Nanobody changes against a myoglobin-like protein from Gigantopelta aegis

The target is a myoglobin-like protein from Gigantopelta aegis, and the binder is a nanobody.

Target sequence, numbered from the first residue shown: MCETIKADWNNKIAKDLQGHGTAIFVNFLIANPDEQKKFTKFATVAADGLPGNSQLQAHALVVMKKLGEIINAPDINAATKDLAASHKTMNVLVPNFKKLFVVIVDYVVAKAGADRGTWTAALDAIAVAIGSQQG

Starting nanobody, numbered straight along the chain rather than by an antibody scheme: QVQLVETGGGLVQPGGSLKLSCAASGSVPYIRSMGWYRQAPGKQRELVATMKRSGRTRSEDSVKGRFTISRDNAKNTVYLQMNSLKPEDTAVYYCNAISTKKILFLYWGQGTQVTVSS

Every structure and binding effect described here is computed, not measured, and may turn out to be mistaken.

Problem: The first mutant is p.Ile103Lys, made on the starting design, which is the running best for now. Residue 103 sits in CDR3, the nanobody's long third loop. What happens when its greasy, branched side chain becomes a long, positively charged one?

Solution: The mutant is predicted to strongly destabilize the complex, so Ile103 stays. In the starting design, Ile103 only grazes the target's Asp106. With Lys103, the model cannot place the binder reliably, so no new contact can be read. A lysine might have been expected to pair with the acidic Asp106, but the prediction shows no such benefit. The likely reason is that this position favors a nonpolar side chain over a charged one.

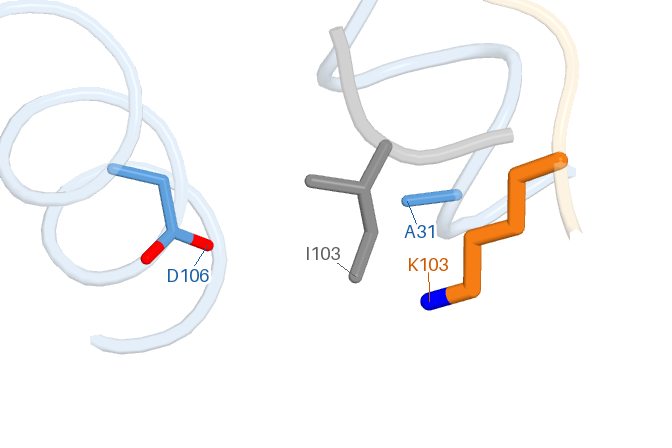
Close-up of p.Ile103Lys, laid onto the earlier design's pose, with the old side chain gray, the new one orange and the target's Ala31 and Asp106 blue. Each close-up shows one of several predicted models, with close polar atoms joined by dashes; the description keeps to bonds found in a majority of the models.

Problem: The next mutant is p.Leu106Met, also made on the starting design. Residue 106 lies near the end of CDR3. Both side chains are nonpolar, but methionine is unbranched and more flexible. Does that matter here?

Solution: The predicted effect is positive, and p.Leu106Met is carried forward as the running best. Leu106 rests against the target's Thr22, Ala23, Val26 and Pro51, and its backbone hydrogen-bonds to Asn27. Met106 keeps only Thr22 and Ala23, but the whole binder shifts. Ile98 now meets Pro51, Lys52 lies against Asp48, and the backbone of Arg45 bonds to Gln18 instead of Gln57. The salt bridge from Arg32 to Asp48 is lost, as is Tyr37's contact with Pro51. Methionine's flexibility may help the loop settle, though the rearrangement hides which contact matters most.

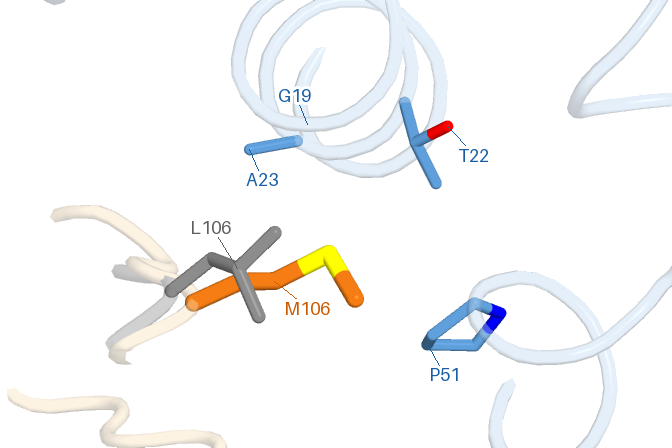
Close-up of p.Leu106Met, with the old binder laid onto the new pose and the target's Gly19, Thr22, Ala23 and Pro51 drawn.

Problem: Now the mutant is p.Phe105Ser, made on the running best with Met106. Residue 105 is the CDR3 neighbor just before the methionine. Can a small, polar serine stand in for a large aromatic ring?

Solution: It underperforms by a wide margin in silico, and Phe105 is kept. In the starting design, Phe105 lay against the target's Val26 and Ile30. In the shifted running best, it covers Tyr107, Ala110 and Lys111 instead. Once serine takes its place, the predicted complex is too uncertain to show what residue 105 touches. Serine probably has too little nonpolar surface to replace the ring.

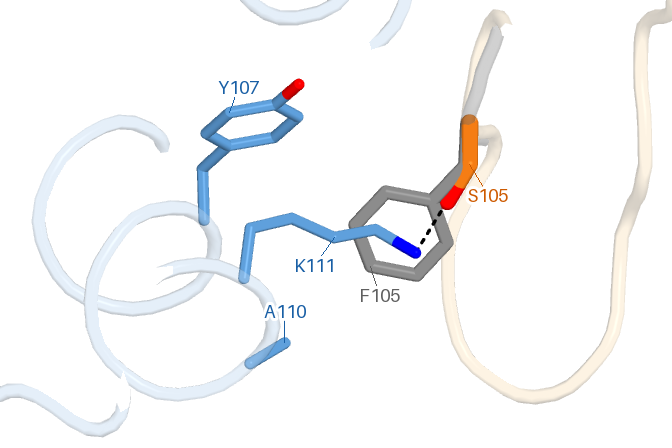
Close-up of p.Phe105Ser, with the target's Tyr107, Ala110 and Lys111 drawn.

Problem: The change p.Thr100Tyr is added to the running best, which still carries Met106. Residue 100 is in the early part of CDR3. What does a small, polar threonine give up or gain by becoming a large aromatic tyrosine?

Solution: This mutant outperforms the running best in silico. The change is kept, so the running best now carries both p.Thr100Tyr and p.Leu106Met. Thr100 has no lasting contact with the target, whereas Tyr100 lightly brushes Ile30. Tyrosine's larger, partly nonpolar surface may suit that greasy neighbor, but so slight a touch does not fully explain the predicted gain.

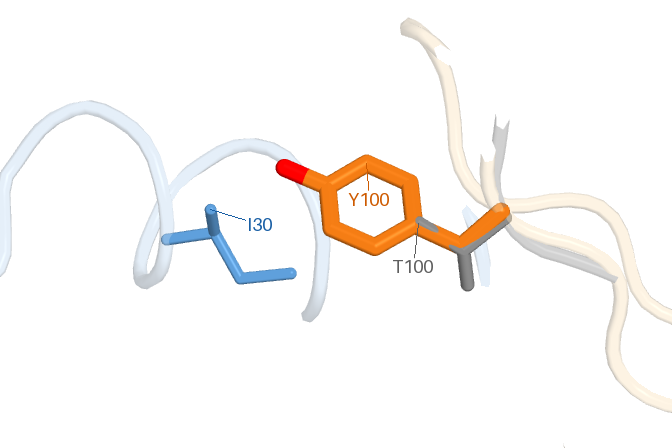
Close-up of p.Thr100Tyr, with the target's Ile30 drawn.

Problem: On this double-changed background, the mutant is p.Leu104Met. Residue 104 is in the middle of CDR3. If methionine suits position 106, how does it fare two residues earlier?

Solution: The predicted effect is negative, so Leu104 remains. In the running best, Leu104 rests on the target's Ala23, and its backbone hydrogen-bonds to Asn27. Met104 keeps both interactions and also reaches Val26. On contacts alone the mutant looks at least as good, so the contacts do not explain the loss. One possibility is that the more flexible side chain is harder to hold in place.

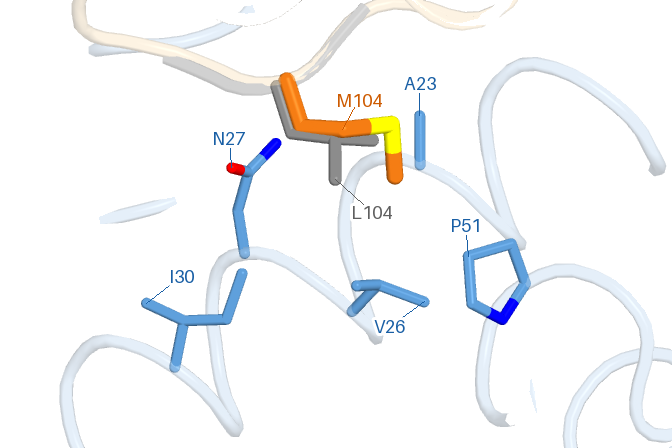
Close-up of p.Leu104Met, with the target's Ala23, Val26, Asn27, Ile30 and Pro51 drawn.

Problem: The change p.Ile103Lys returns, this time on the running best with Tyr100 and Met106. The binder now sits differently on the target. Does the new setting change the answer for lysine in this part of CDR3?

Solution: The mutant is again predicted to destabilize the complex severely, and isoleucine stays. Here Ile103 makes a firmer contact with the target's Asp106 than it did at the start. With Lys103, the model again gives no dependable arrangement. The possible attraction between lysine and aspartate still brings no predicted benefit, which fits the idea that a nonpolar side chain is needed here.

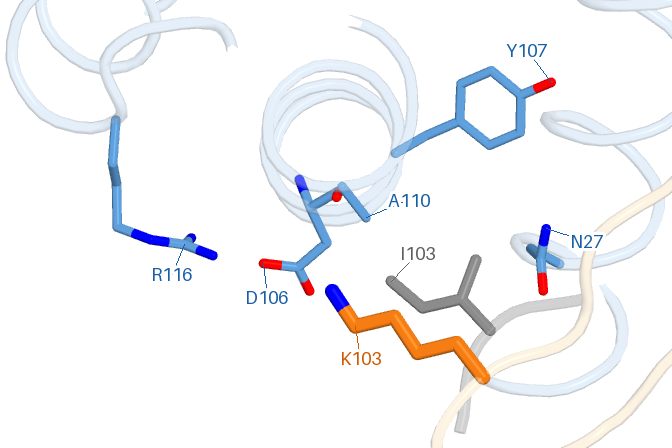
Close-up of p.Ile103Lys, laid onto the earlier design's pose, with the target's Asn27, Asp106, Tyr107, Ala110 and Arg116 drawn.

Problem: The mutant p.Phe105His replaces one ring in CDR3 with another. Histidine is aromatic too, but it is smaller and more polar than phenylalanine. Is having a ring enough?

Solution: Apparently not: the predicted effect is strongly negative, and the change is dropped. Phe105 lies across the target's Tyr107, Ala110 and Lys111. His105 loses Tyr107 and has only a light hold on the other two. Nearby, the binder's Ile103 moves from Asp106 to Tyr107. The smaller, more polar ring probably covers this mostly greasy patch less well.

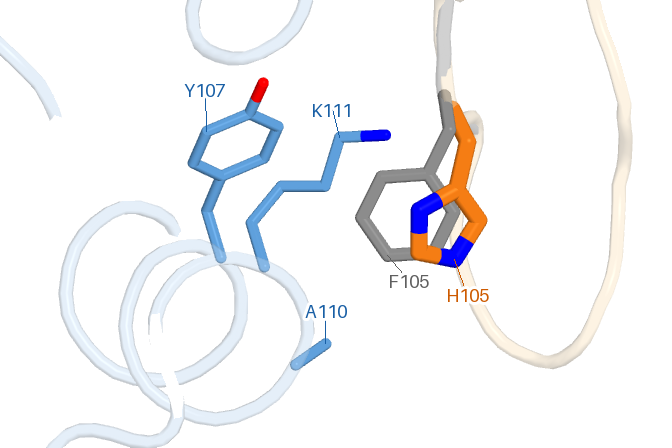
Close-up of p.Phe105His, with the target's Tyr107, Ala110 and Lys111 drawn.

Problem: The mutant p.Ile98Lys tests the start of CDR3, again on the running best. A compact, nonpolar side chain gives way to a long, charged one. Can this edge of the loop accept it?

Solution: The running best outperforms this mutant by far in silico, so Ile98 is retained. Ile98 rests against the target's Pro51, a contact that appeared when Met106 came in. With Lys98, the predicted complex is no longer well defined, and no replacement contact can be trusted. A charged group is likely a poor match for nonpolar proline.

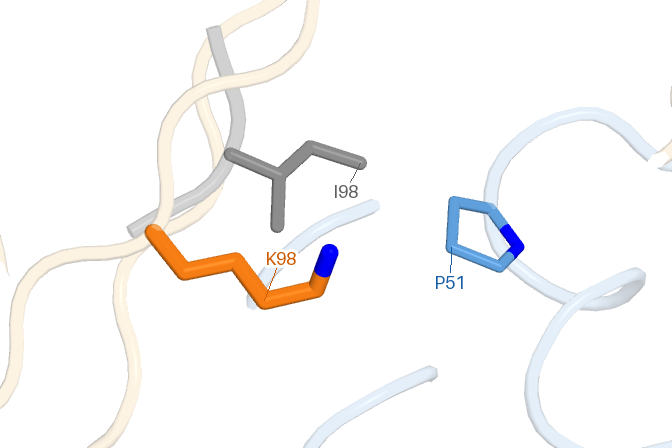
Close-up of p.Ile98Lys, with the target's Pro51 drawn.

Problem: The mutant p.Leu104Ile makes a subtle swap in the middle of CDR3. The two side chains have the same number of atoms and are equally greasy, but isoleucine branches closer to the backbone. Can the interface tell them apart?

Solution: It seems so, because the mutant is predicted to destabilize the complex strongly, and leucine is kept. Ile104 still makes the backbone hydrogen bond to the target's Asn27, but loses the side-chain contact with Ala23. Farther away, Arg45 of the binder's framework also loses its salt bridge with Asp16. The shape of the side chain, not just its greasiness, may matter here.

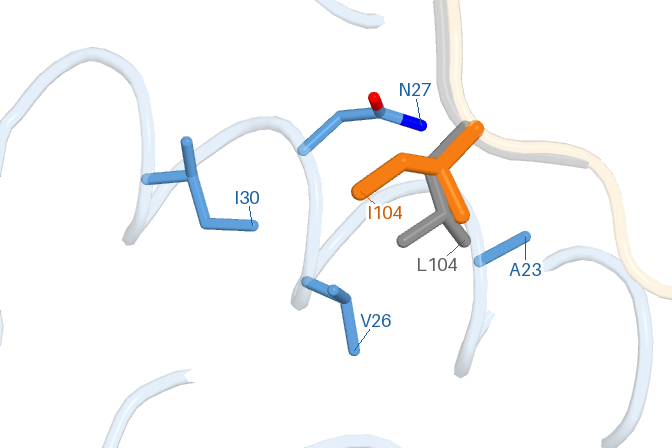
Close-up of p.Leu104Ile, with the target's Ala23, Val26, Asn27 and Ile30 drawn.

Problem: The change p.Phe105Ser is tried again, now with both Tyr100 and Met106 in place. Does the added tyrosine make the loss of the CDR3 aromatic ring easier to bear?

Solution: No, the predicted effect is still strongly negative, and Phe105 stays. This time the contacts can be read. Ser105 touches only the target's Lys111, having lost Tyr107 and Ala110. Ile103 trades Asp106 for Tyr107, and Leu104 loses Ala23. A new hydrogen bond between the binder's Gln44 and the target's Gln57 does not make up the difference. Serine is probably too small and polar to fill the space.

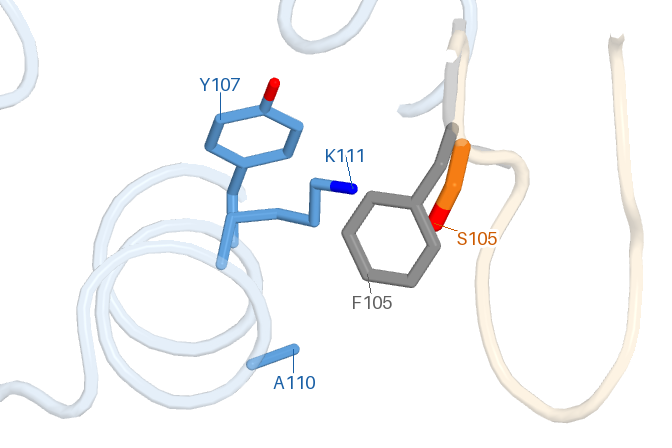
Close-up of p.Phe105Ser, with the target's Tyr107, Ala110 and Lys111 drawn.

Problem: The mutant p.Leu104Arg brings a long, positively charged side chain into the middle of CDR3. Could the extra reach be useful?

Solution: It underperforms badly in silico, and the running best is unchanged. Leu104's contact with the target's Ala23 and its backbone bond to Asn27 both disappear. Arg104 lies against Ile30 instead, and the binder as a whole takes up a different position. A charged side chain is likely out of place among such nonpolar neighbors.

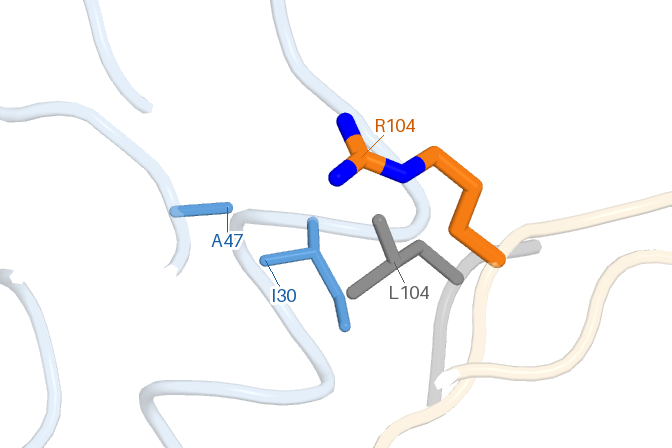
Close-up of p.Leu104Arg, with the old binder laid onto the new pose and the target's Ile30 and Ala47 drawn.

Problem: The mutant p.Leu104Asn puts a side chain of similar size at the same position, but one that is polar and uncharged. Does removing the greasiness without adding charge give a different result?

Solution: The complex is predicted to be strongly destabilized, and Leu104 is kept once more. The original leucine touches the target's Ala23, with its backbone bonded to Asn27. For Asn104, the model finds no arrangement firm enough to interpret. Polarity alone appears to be unwelcome here, which agrees with the arginine result.

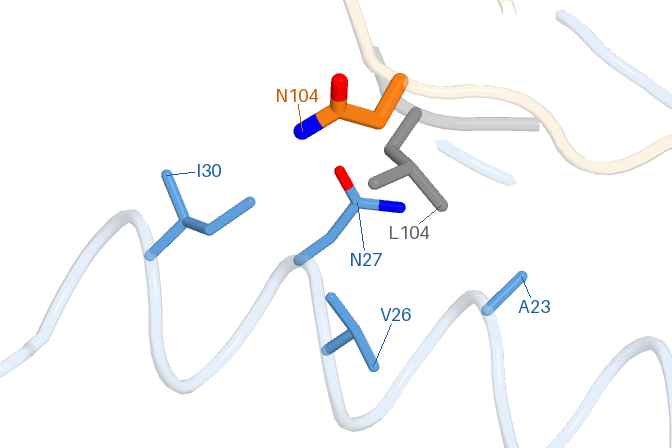
Close-up of p.Leu104Asn, laid onto the earlier design's pose, with the target's Ala23, Val26, Asn27 and Ile30 drawn.

Problem: The mutant p.Ile103Leu keeps residue 103 of CDR3 nonpolar and the same size, changing only where the side chain branches. Is that a safe exchange?

Solution: Not by this prediction, which is strongly negative, so isoleucine stays. Ile103 rests on the target's Asp106, while Leu103 ends up against Gly19 instead. Greasiness alone is therefore not enough at this position. The side chain's shape probably matters as well.

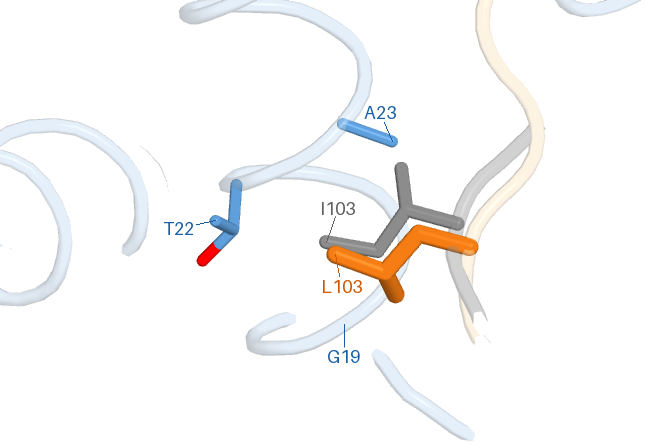
Close-up of p.Ile103Leu, with the old binder laid onto the new pose and the target's Gly19, Thr22 and Ala23 drawn.

Problem: The mutant p.Met106Phe revisits the position of the earlier methionine change. It replaces a flexible nonpolar chain with a larger, stiffer aromatic ring. Is there room to benefit from the added bulk?

Solution: The mutant trails far behind the running best in silico, and Met106 is kept. Met106 touches the target's Thr22 and Ala23. Phe106 keeps Thr22 and gains Pro51, but loses Ala23. The new contact does not rescue the prediction, perhaps because a rigid ring fits less easily here than a flexible chain.

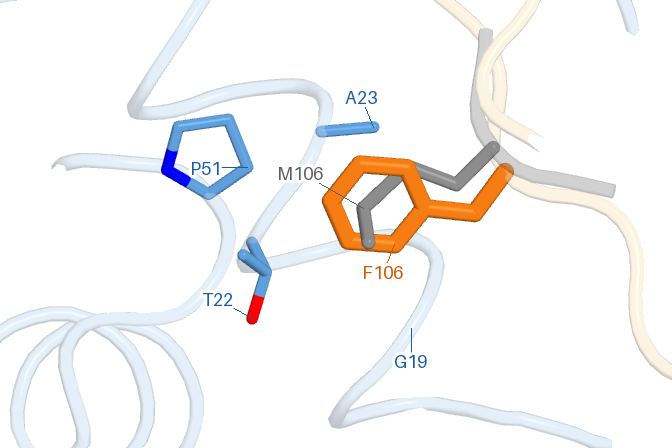
Close-up of p.Met106Phe, with the target's Gly19, Thr22, Ala23 and Pro51 drawn.

Problem: The mutant p.Phe105Leu removes the aromatic ring but keeps residue 105 nonpolar. How much of phenylalanine's role can leucine fill?

Solution: The predicted effect is negative, though not as severe as with serine or histidine, and Phe105 remains. Leu105 still touches the target's Tyr107 and Lys111 but loses Ala110. Ile103 gains a contact with Tyr107, and the backbone of Met106 gains a hydrogen bond to Lys111. Even so, the mutant falls short, probably because leucine offers less surface than the ring.

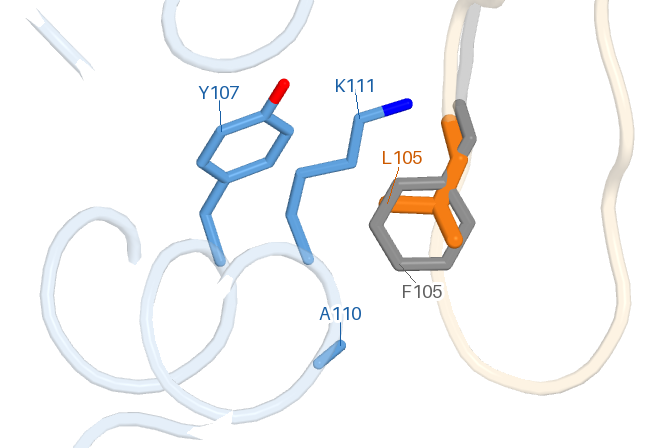
Close-up of p.Phe105Leu, with the target's Tyr107, Ala110 and Lys111 drawn.

Problem: The mutant p.Tyr107Lys changes the last part of CDR3, swapping an aromatic side chain for a positively charged one. Does a residue at the rim of the interface matter?

Solution: It appears to, since the mutant is predicted to destabilize the complex, and Tyr107 is retained. The binder's Tyr107 makes only a faint contact with the target's Lys111, and Lys107 makes no lasting contact at all. Two positive charges near each other would tend to repel, which may account for the loss.

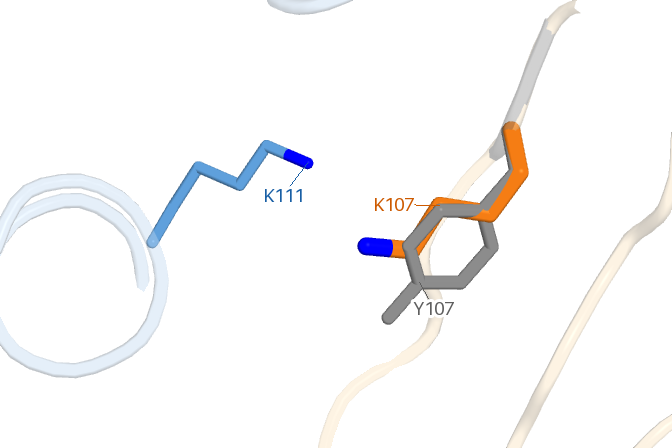
Close-up of p.Tyr107Lys, with the target's Lys111 drawn.

Problem: The mutant p.Ile103Val makes a very small trim in CDR3. Valine is branched and nonpolar like isoleucine, but one carbon shorter. Is the shorter version good enough?

Solution: It underperforms strongly in silico, and Ile103 is kept. The contact with the target's Asp106 is lost, and Val103 makes only passing contact with Asn27 and Tyr107. Since valine has much the same character, the missing length is the likeliest cause.

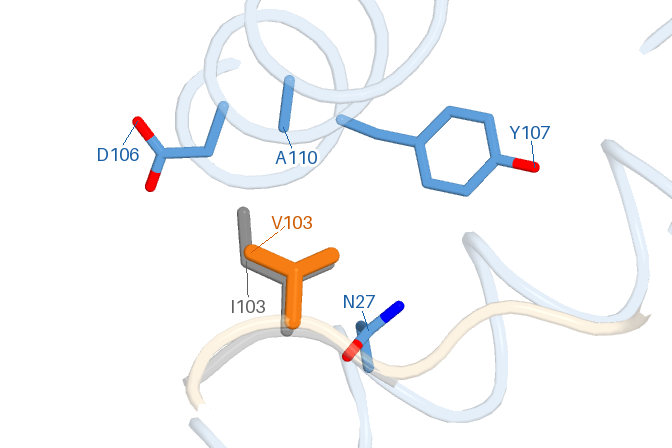
Close-up of p.Ile103Val, with the target's Asn27, Asp106, Tyr107 and Ala110 drawn.

Problem: The mutant p.Ile103Thr keeps a branched side chain at the same position, but makes it shorter and partly polar. Can a hydroxyl group make up for lost greasy surface beside an acidic residue?

Solution: The predicted effect is strongly negative, so isoleucine stays in the running best. Ile103's contact with the target's Asp106 has no visible successor, because the model cannot settle how the Thr103 version sits. Threonine is both smaller and more polar, and either trait could be to blame.

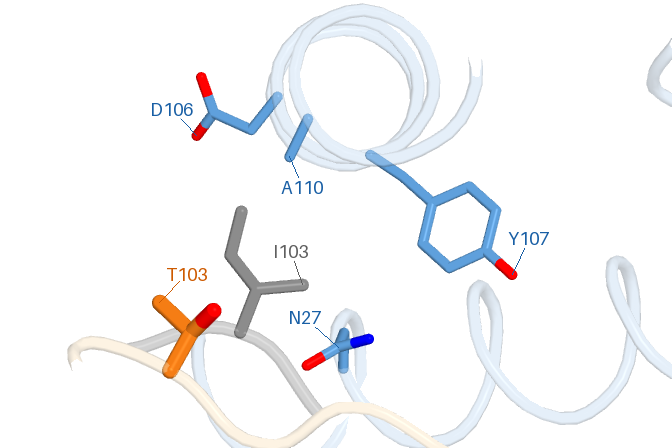
Close-up of p.Ile103Thr, laid onto the earlier design's pose, with the target's Asn27, Asp106, Tyr107 and Ala110 drawn.

The overall best design is the starting nanobody with p.Leu106Met/p.Thr100Tyr, and it is predicted to be far better than the start: QVQLVETGGGLVQPGGSLKLSCAASGSVPYIRSMGWYRQAPGKQRELVATMKRSGRTRSEDSVKGRFTISRDNAKNTVYLQMNSLKPEDTAVYYCNAISYKKILFMYWGQGTQVTVSS

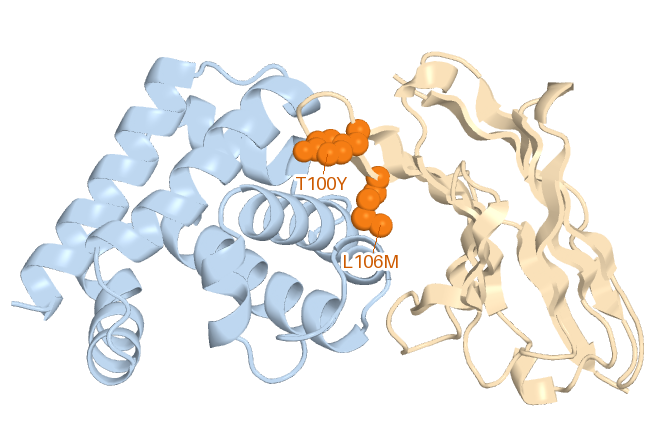
The whole final complex, with the target pale blue, the binder pale orange and the side chains that differ from the start shown as orange spheres.

What does this target want from a binder? The predictions favor a mostly nonpolar CDR3 whose side chains are closely matched in shape. Position 103 is the strictest: isoleucine beside the target's Asp106 is favored over lysine, leucine, valine and threonine. Position 104 favors leucine against Ala23. Methionine costs less there than isoleucine, arginine or asparagine. Position 105 calls for a large aromatic, nonpolar side chain over Tyr107, Ala110 and Lys111. Leucine is a weaker substitute, and serine and histidine are much worse.

At position 106, flexible methionine is favored over both leucine and phenylalanine, near Thr22 and Ala23. At position 100, tyrosine is favored over threonine, though its faint touch on Ile30 leaves the reason open. Position 98 favors isoleucine over lysine beside Pro51, and position 107 favors tyrosine over lysine near Lys111. Each of these last three rests on a single comparison.

Outside CDR3, the final model keeps a salt bridge from the binder's Arg45 to the target's Asp16, which seems worth preserving although no mutant tests it directly. The main things to avoid are charged or polar replacements at the buried-looking CDR3 positions, and the assumption that one greasy side chain can stand in for another. Contact lists also need caution, because some mutants gain contacts and are still predicted to do worse.